The starting design was an antibody Fv directed at a YheU family protein from Oceanospirillaceae. It sat against one helix of the target and the loop that follows it, with heavy-chain loops around the end of the helix and light-chain loops along its side.

Target sequence: MVIPYQQLSAEALDGILEDFVCREGTDYGDYDVSLEDKKAQVKAQLADGSAMLLFDPVQQTCHIEMTRVLRSHGWSGGDYG

Starting design: VH: QVQLQESGPGLVKPSETLSLTCTVSGFSLSDYGLHWVRQAPGKGLEWLGVIYGDGSTYYNTPFTSRLTISVDTSKNQFSLKLSSVTAADTAVYYCARGDGGYFDHWGQGTLVTVSS VL: EIVLTQSPDFQSVTPKEKVTITCRASQSVSKALHWYQQKPDQSPKLLIKHASTLESGIPSRFSGSGSGTDFTLTINSLEAEDAATYYCQQTLDLPFTFGQGTKLEIK

Predicted complex (target, then binder):
Amino acid sequence: MVIPYQQLSAEALDGILEDFVCREGTDYGDYDVSLEDKKAQVKAQLADGSAMLLFDPVQQTCHIEMTRVLRSHGWSGGDYG
Amino acid sequence: QVQLQESGPGLVKPSETLSLTCTVSGFSLSDYGLHWVRQAPGKGLEWLGVIYGDGSTYYNTPFTSRLTISVDTSKNQFSLKLSSVTAADTAVYYCARGDGGYFDHWGQGTLVTVSS
Amino acid sequence: EIVLTQSPDFQSVTPKEKVTITCRASQSVSKALHWYQQKPDQSPKLLIKHASTLESGIPSRFSGSGSGTDFTLTINSLEAEDAATYYCQQTLDLPFTFGQGTKLEIK
């Protein structure tokens, strides 16, 4: 289920960003890019809709996915859930 | 290959609604943030808002009551409507594609003049 | 909302000189700061993304640096076609904002 990231507290969003960046390793550029710089890049992607925040109601977790990846798996721009 | 082009009336009367369309080619509308930016004559750039692939929108604060951005994927178009215009809304209006917040492709811009 | 302040507002420069334009953010934007060039009667053109990454097709005489609140666009060995207005843009927080612009003229 896609949820607006603006509904999260700053602390919750920061944790989700950090978990995403740490799990993905070097996906957003040179390995020397700081953790905070990587989080800012992902936040900008959420802000302009090139990435989406998803809630998994079974596991009760949030995760981030690139919009192009969602579309490649048949997502049509409506509610995910 | 990637192209965006604004179209719409160049003259709008005060208190009426400004309506513009951006026609795109070379990419899927649903994959990118689709933005409107304007520039009053001799002034700087002003971000108006964005429509996301899921159809949701975010508008810059001064425009939240007057601005509507919409998308028609079947026509490869997204649109801007700005209601209750005044002379202060006279500007060149640009559509732009965002991929991570920055705008890598822009339309050529269209001047809209608000005048009696 | 994050305010971006550019300096200078206007600069008259000689070809082949080094030009430096600054952008200061009212709060940290990390590296979520981008630079655009706009020539008269044209749309803006992306030069630099993420503070320092040169966009494809942009001449190597353009470079960007900075993080947090203080950013610099540098043009090494200015050319006549670089006469334009330059804007910074932040994408850390909505609403996205631009600096007021820096106009470069060639002597």

Residues are numbered sequentially along each chain, and those not marked heavy or light belong to the target. All structures were predicted, and each effect on binding was judged from the modelled interface, not measured.

Target D48 lay at the centre, hydrogen-bonded to the backbones of heavy G33, D99, G100 and G101. Heavy Y52 and light L94 and F96 gathered around the neighbouring A47. On one flank, heavy D31 and D99 formed salt bridges with target R71 and R68, respectively. On the other, the light chain covered target D37, A40, Q41 and K43. Each round tested a change against the working design, the best-ranked sequence at that point.

Round 1 tested light D93Q, replacing the CDR-L3 aspartate that paired with target K43. Predicted affinity fell, and the variant could not be placed reliably on the target. Glutamine can form hydrogen bonds but is neutral, which suggests that the negative charge mattered.

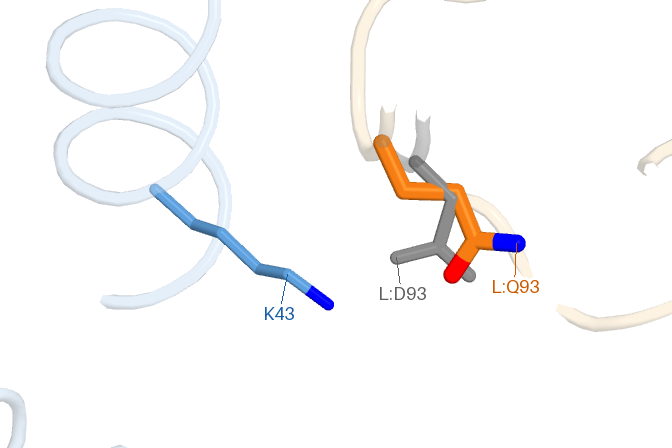
Light D93Q overlaid on the earlier pose beside target K43, with the old side chain in gray, the new one in orange and the target in blue. Only one of the repeated predictions is pictured each time, with dashes for its possible hydrogen bonds; the text goes by what most predictions agree on, which may be fewer bonds.

Round 2 made heavy Y32P in CDR-H1, where the tyrosine grazed D48 and R68. The variant ranked worse and had no dependable binding pose. Proline restricts the backbone and may have distorted the loop that presented heavy G33 to the target.

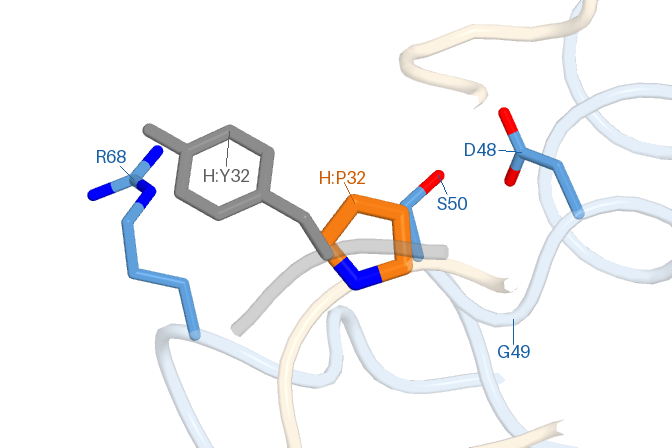
Heavy Y32P with target D48, G49, S50 and R68.

In round 3, light L94W replaced a CDR-L3 leucine that rested against A47. This was predicted to weaken binding. The geometry of the complex became uncertain, perhaps because tryptophan was too large for the space beside the helix.

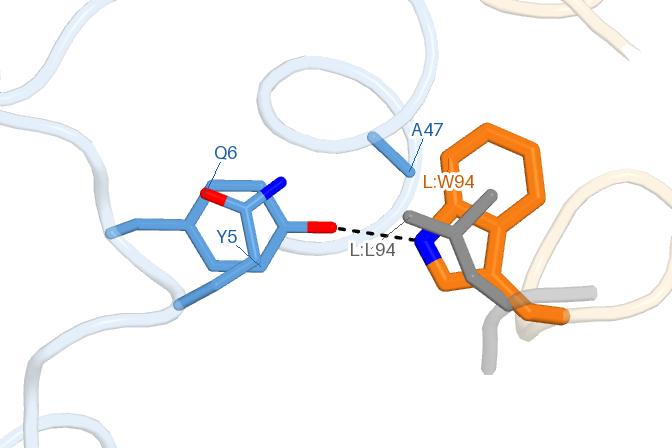
Light L94W with target Y5, Q6 and A47.

Round 4 introduced heavy G98R at a CDR-H3 glycine that only brushed D48. It came out behind in the prediction, with no trustworthy placement. A long arginine probably crowded the closely fitted loop, outweighing any attraction to the aspartate.

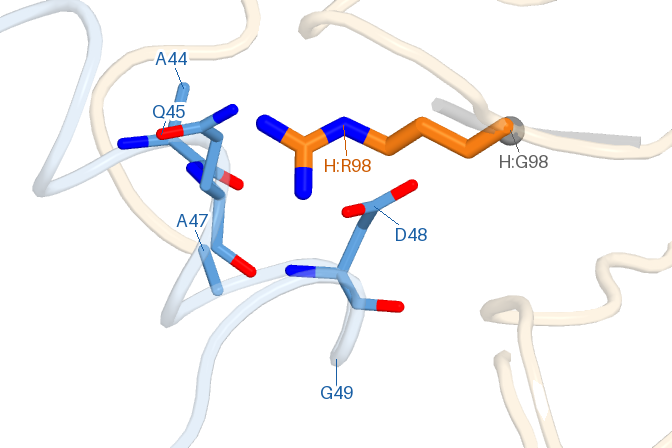
Heavy G98R overlaid on the earlier pose, with target A44, Q45, A47, D48 and G49.

Round 5 returned to the leucine against A47 with light L94H. The change was expected to hurt, and no clear pose emerged. Histidine is smaller and more polar than tryptophan, so the two results together suggest that leucine's branched hydrocarbon fitted better than a flat ring.

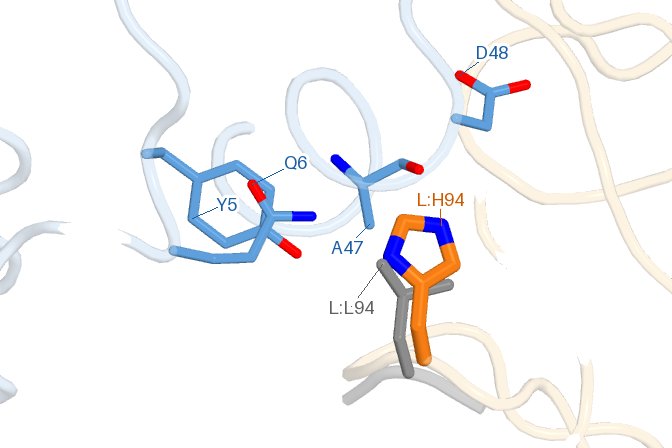
Light L94H overlaid on the earlier pose, with target Y5, Q6, A47 and D48.

In round 6, heavy G101R altered a CDR-H3 glycine whose backbone hydrogen-bonded to D48. The variant ranked worse, and its position on the target was unresolved. Having no side chain likely let the glycine bring the main chain close to the helix.

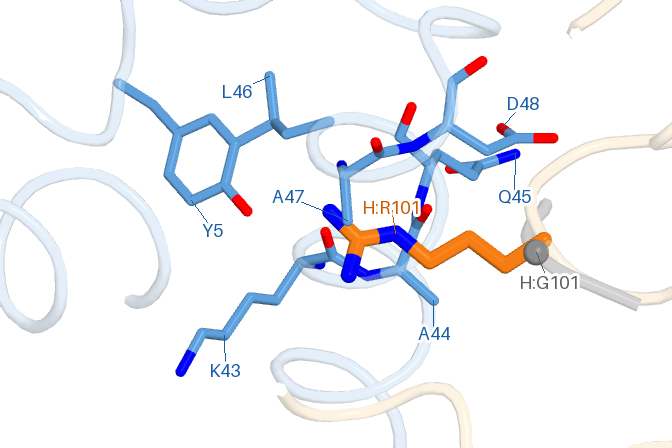
Heavy G101R overlaid on the earlier pose, with target Y5 and K43 through D48.

Round 7 tested heavy D99Q, at a CDR-H3 residue that bonded to D48 through its backbone and to R68 through a salt bridge. Predicted affinity dropped, and no reliable contacts could be assigned. As at light 93, a neutral amide seemed a poor substitute for a carboxylate facing a basic residue.

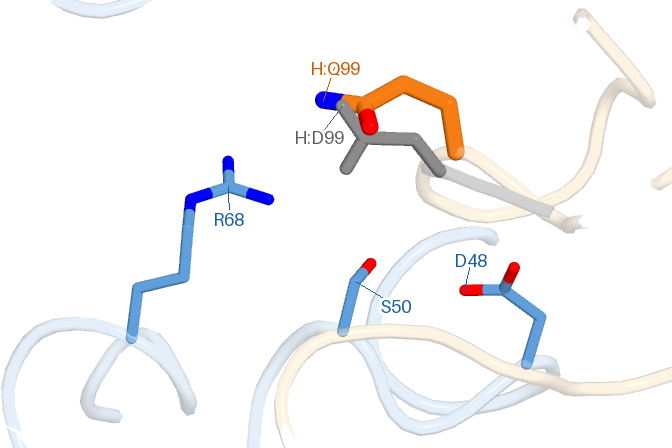
Heavy D99Q overlaid on the earlier pose, with target D48, S50 and R68.

Round 8, light F96Y, added a hydroxyl to the CDR-L3 ring that lay against A47 and D48. It was predicted to weaken binding and left the pose in doubt. The hydroxyl may have lacked room or a hydrogen-bond partner. The starting sequence remained the working design.

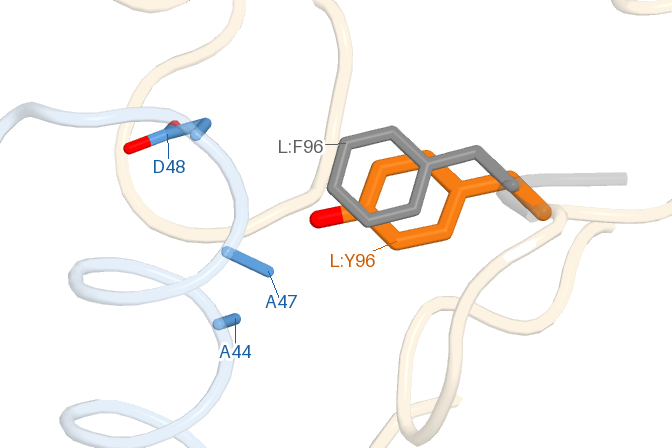
Light F96Y with target A44, A47 and D48.

In round 9, heavy S30G removed a CDR-H1 side chain that leaned on R71. Predicted affinity rose, and the variant became the working design. The glycine made only glancing contact with T67, R71 and Y80, which did not explain the gain. Its greater backbone freedom may have let the loop settle more comfortably.

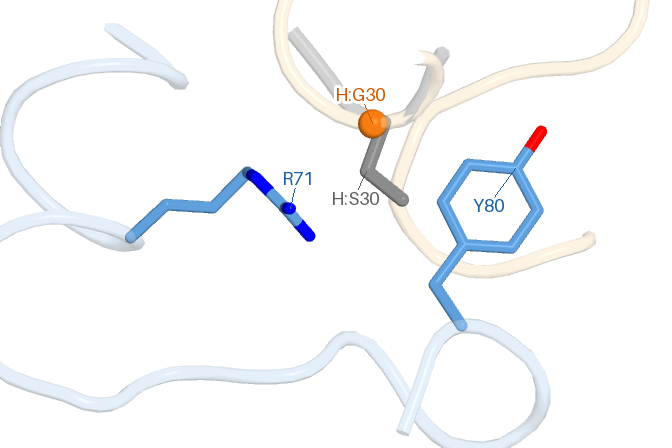
Heavy S30G with target R71 and Y80.

Round 10 made heavy Y52F in CDR-H2. The tyrosine lay across A47, D48 and G49, hydrogen-bonded to the A47 backbone, and reached Y80 with a bond from its own backbone. The variant came out behind in the prediction and was set aside. Phenylalanine kept the packing but made neither bond, while heavy H35 gained a hydrogen bond to D48 and heavy V50 came against the same residue. These additions apparently did not repay the loss, pointing to a role for the hydroxyl.

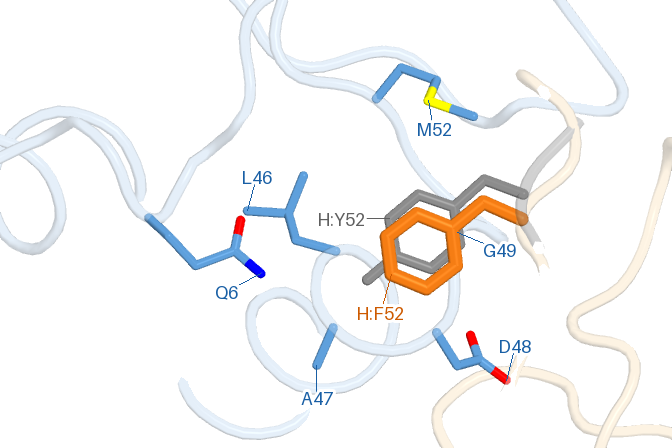
Heavy Y52F with target Q6, L46, A47, D48, G49 and M52.

Round 11 introduced light S30Y at a CDR-L1 serine that skimmed E36, D37 and A40. The change was expected to help and was carried forward. The tyrosine settled against E36 and A40, and elsewhere heavy H35 gained a hydrogen bond to D48. The ring probably covered a stretch of helix that serine was too short to reach fully.

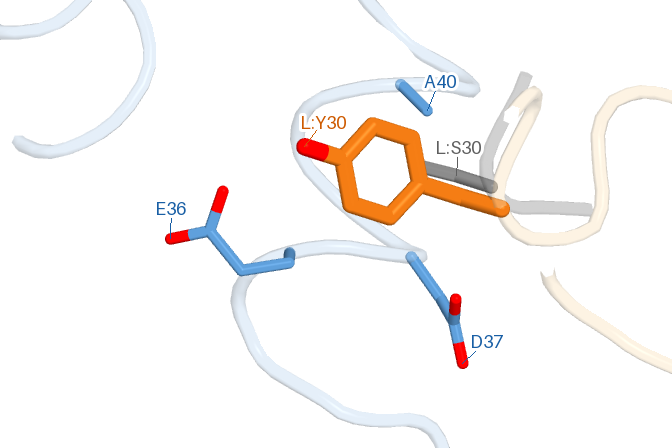
Light S30Y with target E36, D37 and A40.

In round 12, heavy L29V shortened a CDR-H1 residue with no consistent target contact. The variant ranked better and took over as the working design. Valine also stayed clear of the target, but contacts shifted around it. Heavy D31 packed against R71, heavy G33 gained a main-chain hydrogen bond with the G49 backbone, and heavy H35 moved its bond to the backbone of D48. Heavy S28 lost its bond to R71, and heavy Y52 its packing against D48. The effect was presumably indirect, through repacking beneath the loop.

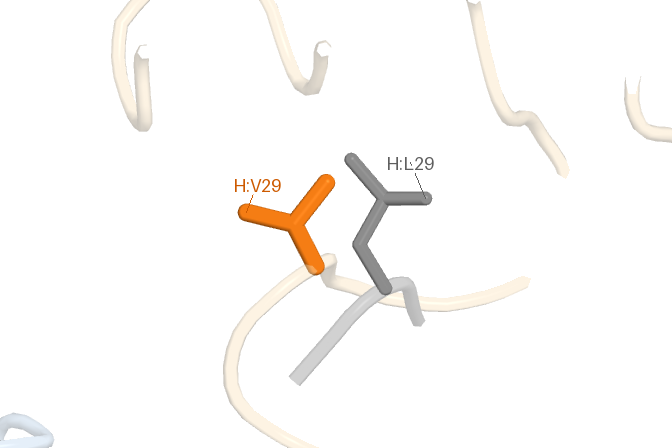
Heavy L29V, with no target residue near enough to be drawn.

Round 13 tested heavy G101Y, at the glycine whose backbone still bonded to D48. Predicted affinity fell sharply, and no credible pose was found. Since both arginine and tyrosine were disfavoured here, lack of space was a likelier cause than charge.

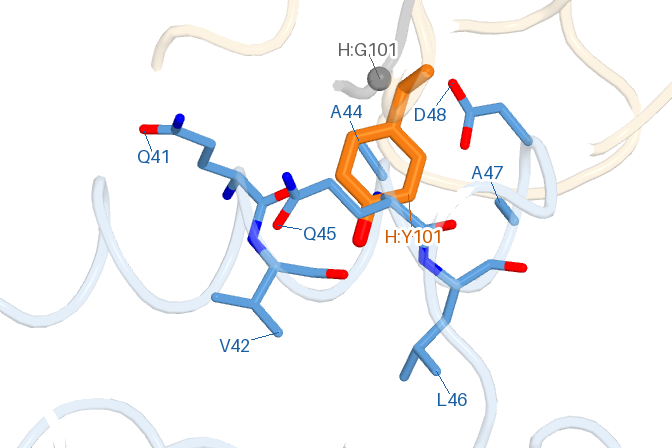
Heavy G101Y overlaid on the earlier pose, with target Q41, V42 and A44 through D48.

Round 14 applied heavy G98R to the updated working design, in which the glycine lightly touched D48 and S50. It ranked far worse and again could not be placed with confidence. The intervening changes had apparently opened no room for arginine in this part of CDR-H3.

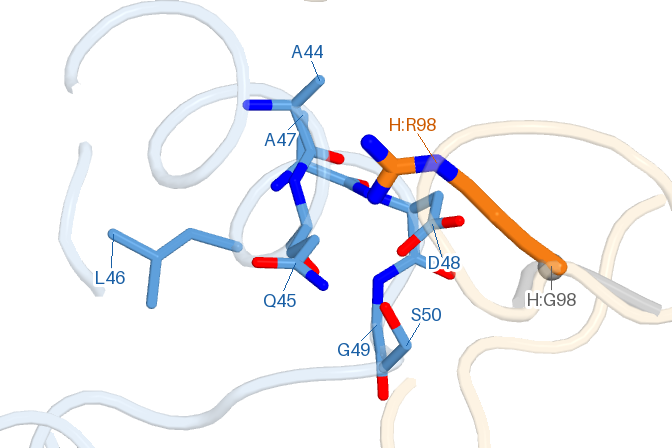
Heavy G98R overlaid on the earlier pose, with target A44 through S50.

In round 15, heavy D54L replaced a CDR-H2 aspartate nestled against V2, M52 and W75. The change was expected to hurt and was not kept. Although those neighbours are hydrophobic, leucine did not engage them and only grazed R71 and S76. Heavy V50 and Y52 gained packing against D48, and heavy H35 switched its bond from that residue's backbone to its side chain. Heavy D31 lost its packing against R71, and heavy G33 its bond with G49. Leucine may have shifted how the heavy-chain loops were seated.

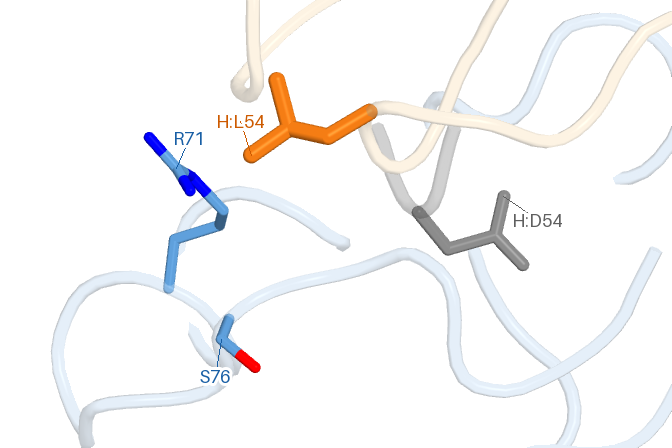
Heavy D54L with target R71 and S76, the earlier binder overlaid on the new pose.

Round 16 made light F96L, exchanging the ring against A47 and D48 for a smaller aliphatic side chain. It came out far behind in the prediction. Leucine held no lasting contact with the target, and the losses spread: heavy G33 and H35 gave up their bonds to the target backbone, and heavy D54 left V2. The phenylalanine seemed to support the helix end in the position that the heavy chain recognised.

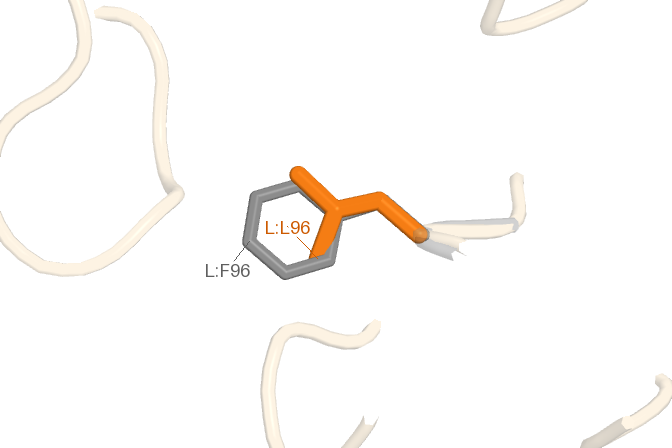
Light F96L, the earlier binder overlaid on the new pose, with no target residue near enough to be drawn.

The best design of the series was the working design from round 12, carrying heavy L29V + heavy S30G + light S30Y. It ranked far better than the start, and its interface was predicted with moderate confidence.

Final design: VH: QVQLQESGPGLVKPSETLSLTCTVSGFSVGDYGLHWVRQAPGKGLEWLGVIYGDGSTYYNTPFTSRLTISVDTSKNQFSLKLSSVTAADTAVYYCARGDGGYFDHWGQGTLVTVSS VL: EIVLTQSPDFQSVTPKEKVTITCRASQSVYKALHWYQQKPDQSPKLLIKHASTLESGIPSRFSGSGSGTDFTLTINSLEAEDAATYYCQQTLDLPFTFGQGTKLEIK

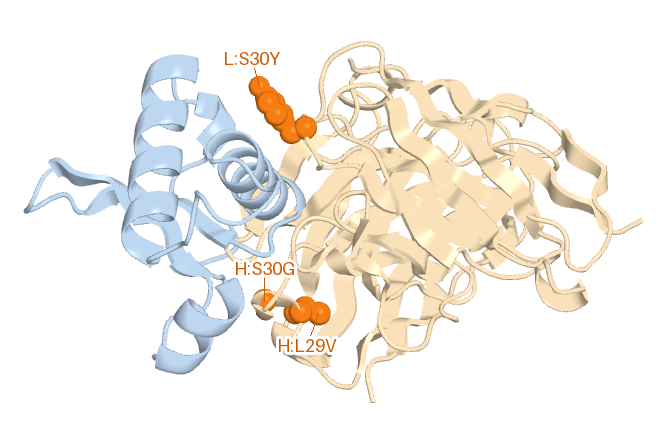
The final complex, with the target in pale blue, the binder in pale orange and the side chains that differ from the start as orange spheres.

Overall, the predictions favoured a binder that gripped the helix end and adjoining loop, target A47 to S50, largely through backbone hydrogen bonds from CDR-H1 and CDR-H3. That close approach was best served by glycine at heavy 98 and 101. Around A47, the preferred side chains were tyrosine at heavy 52, leucine at light 94 and phenylalanine at light 96. On the flanks, the predictions favoured aspartate at light 93 facing K43, aspartate at heavy 54 and 99, and a tyrosine at light 30 to cover E36 and A40. Valine and glycine at heavy 29 and 30 were also preferred, probably for their effect on loop shape.

The changes to avoid, on these predictions, were bulky residues at heavy 98 or 101, proline at heavy 32, glutamine in place of the salt-bridging aspartates, aromatic rings at light 94 and leucine at heavy 54 or light 96. Even tyrosine and phenylalanine were not interchangeable: the hydroxyl was favoured at heavy 52, where it had a partner in the target backbone, and disfavoured at light 96.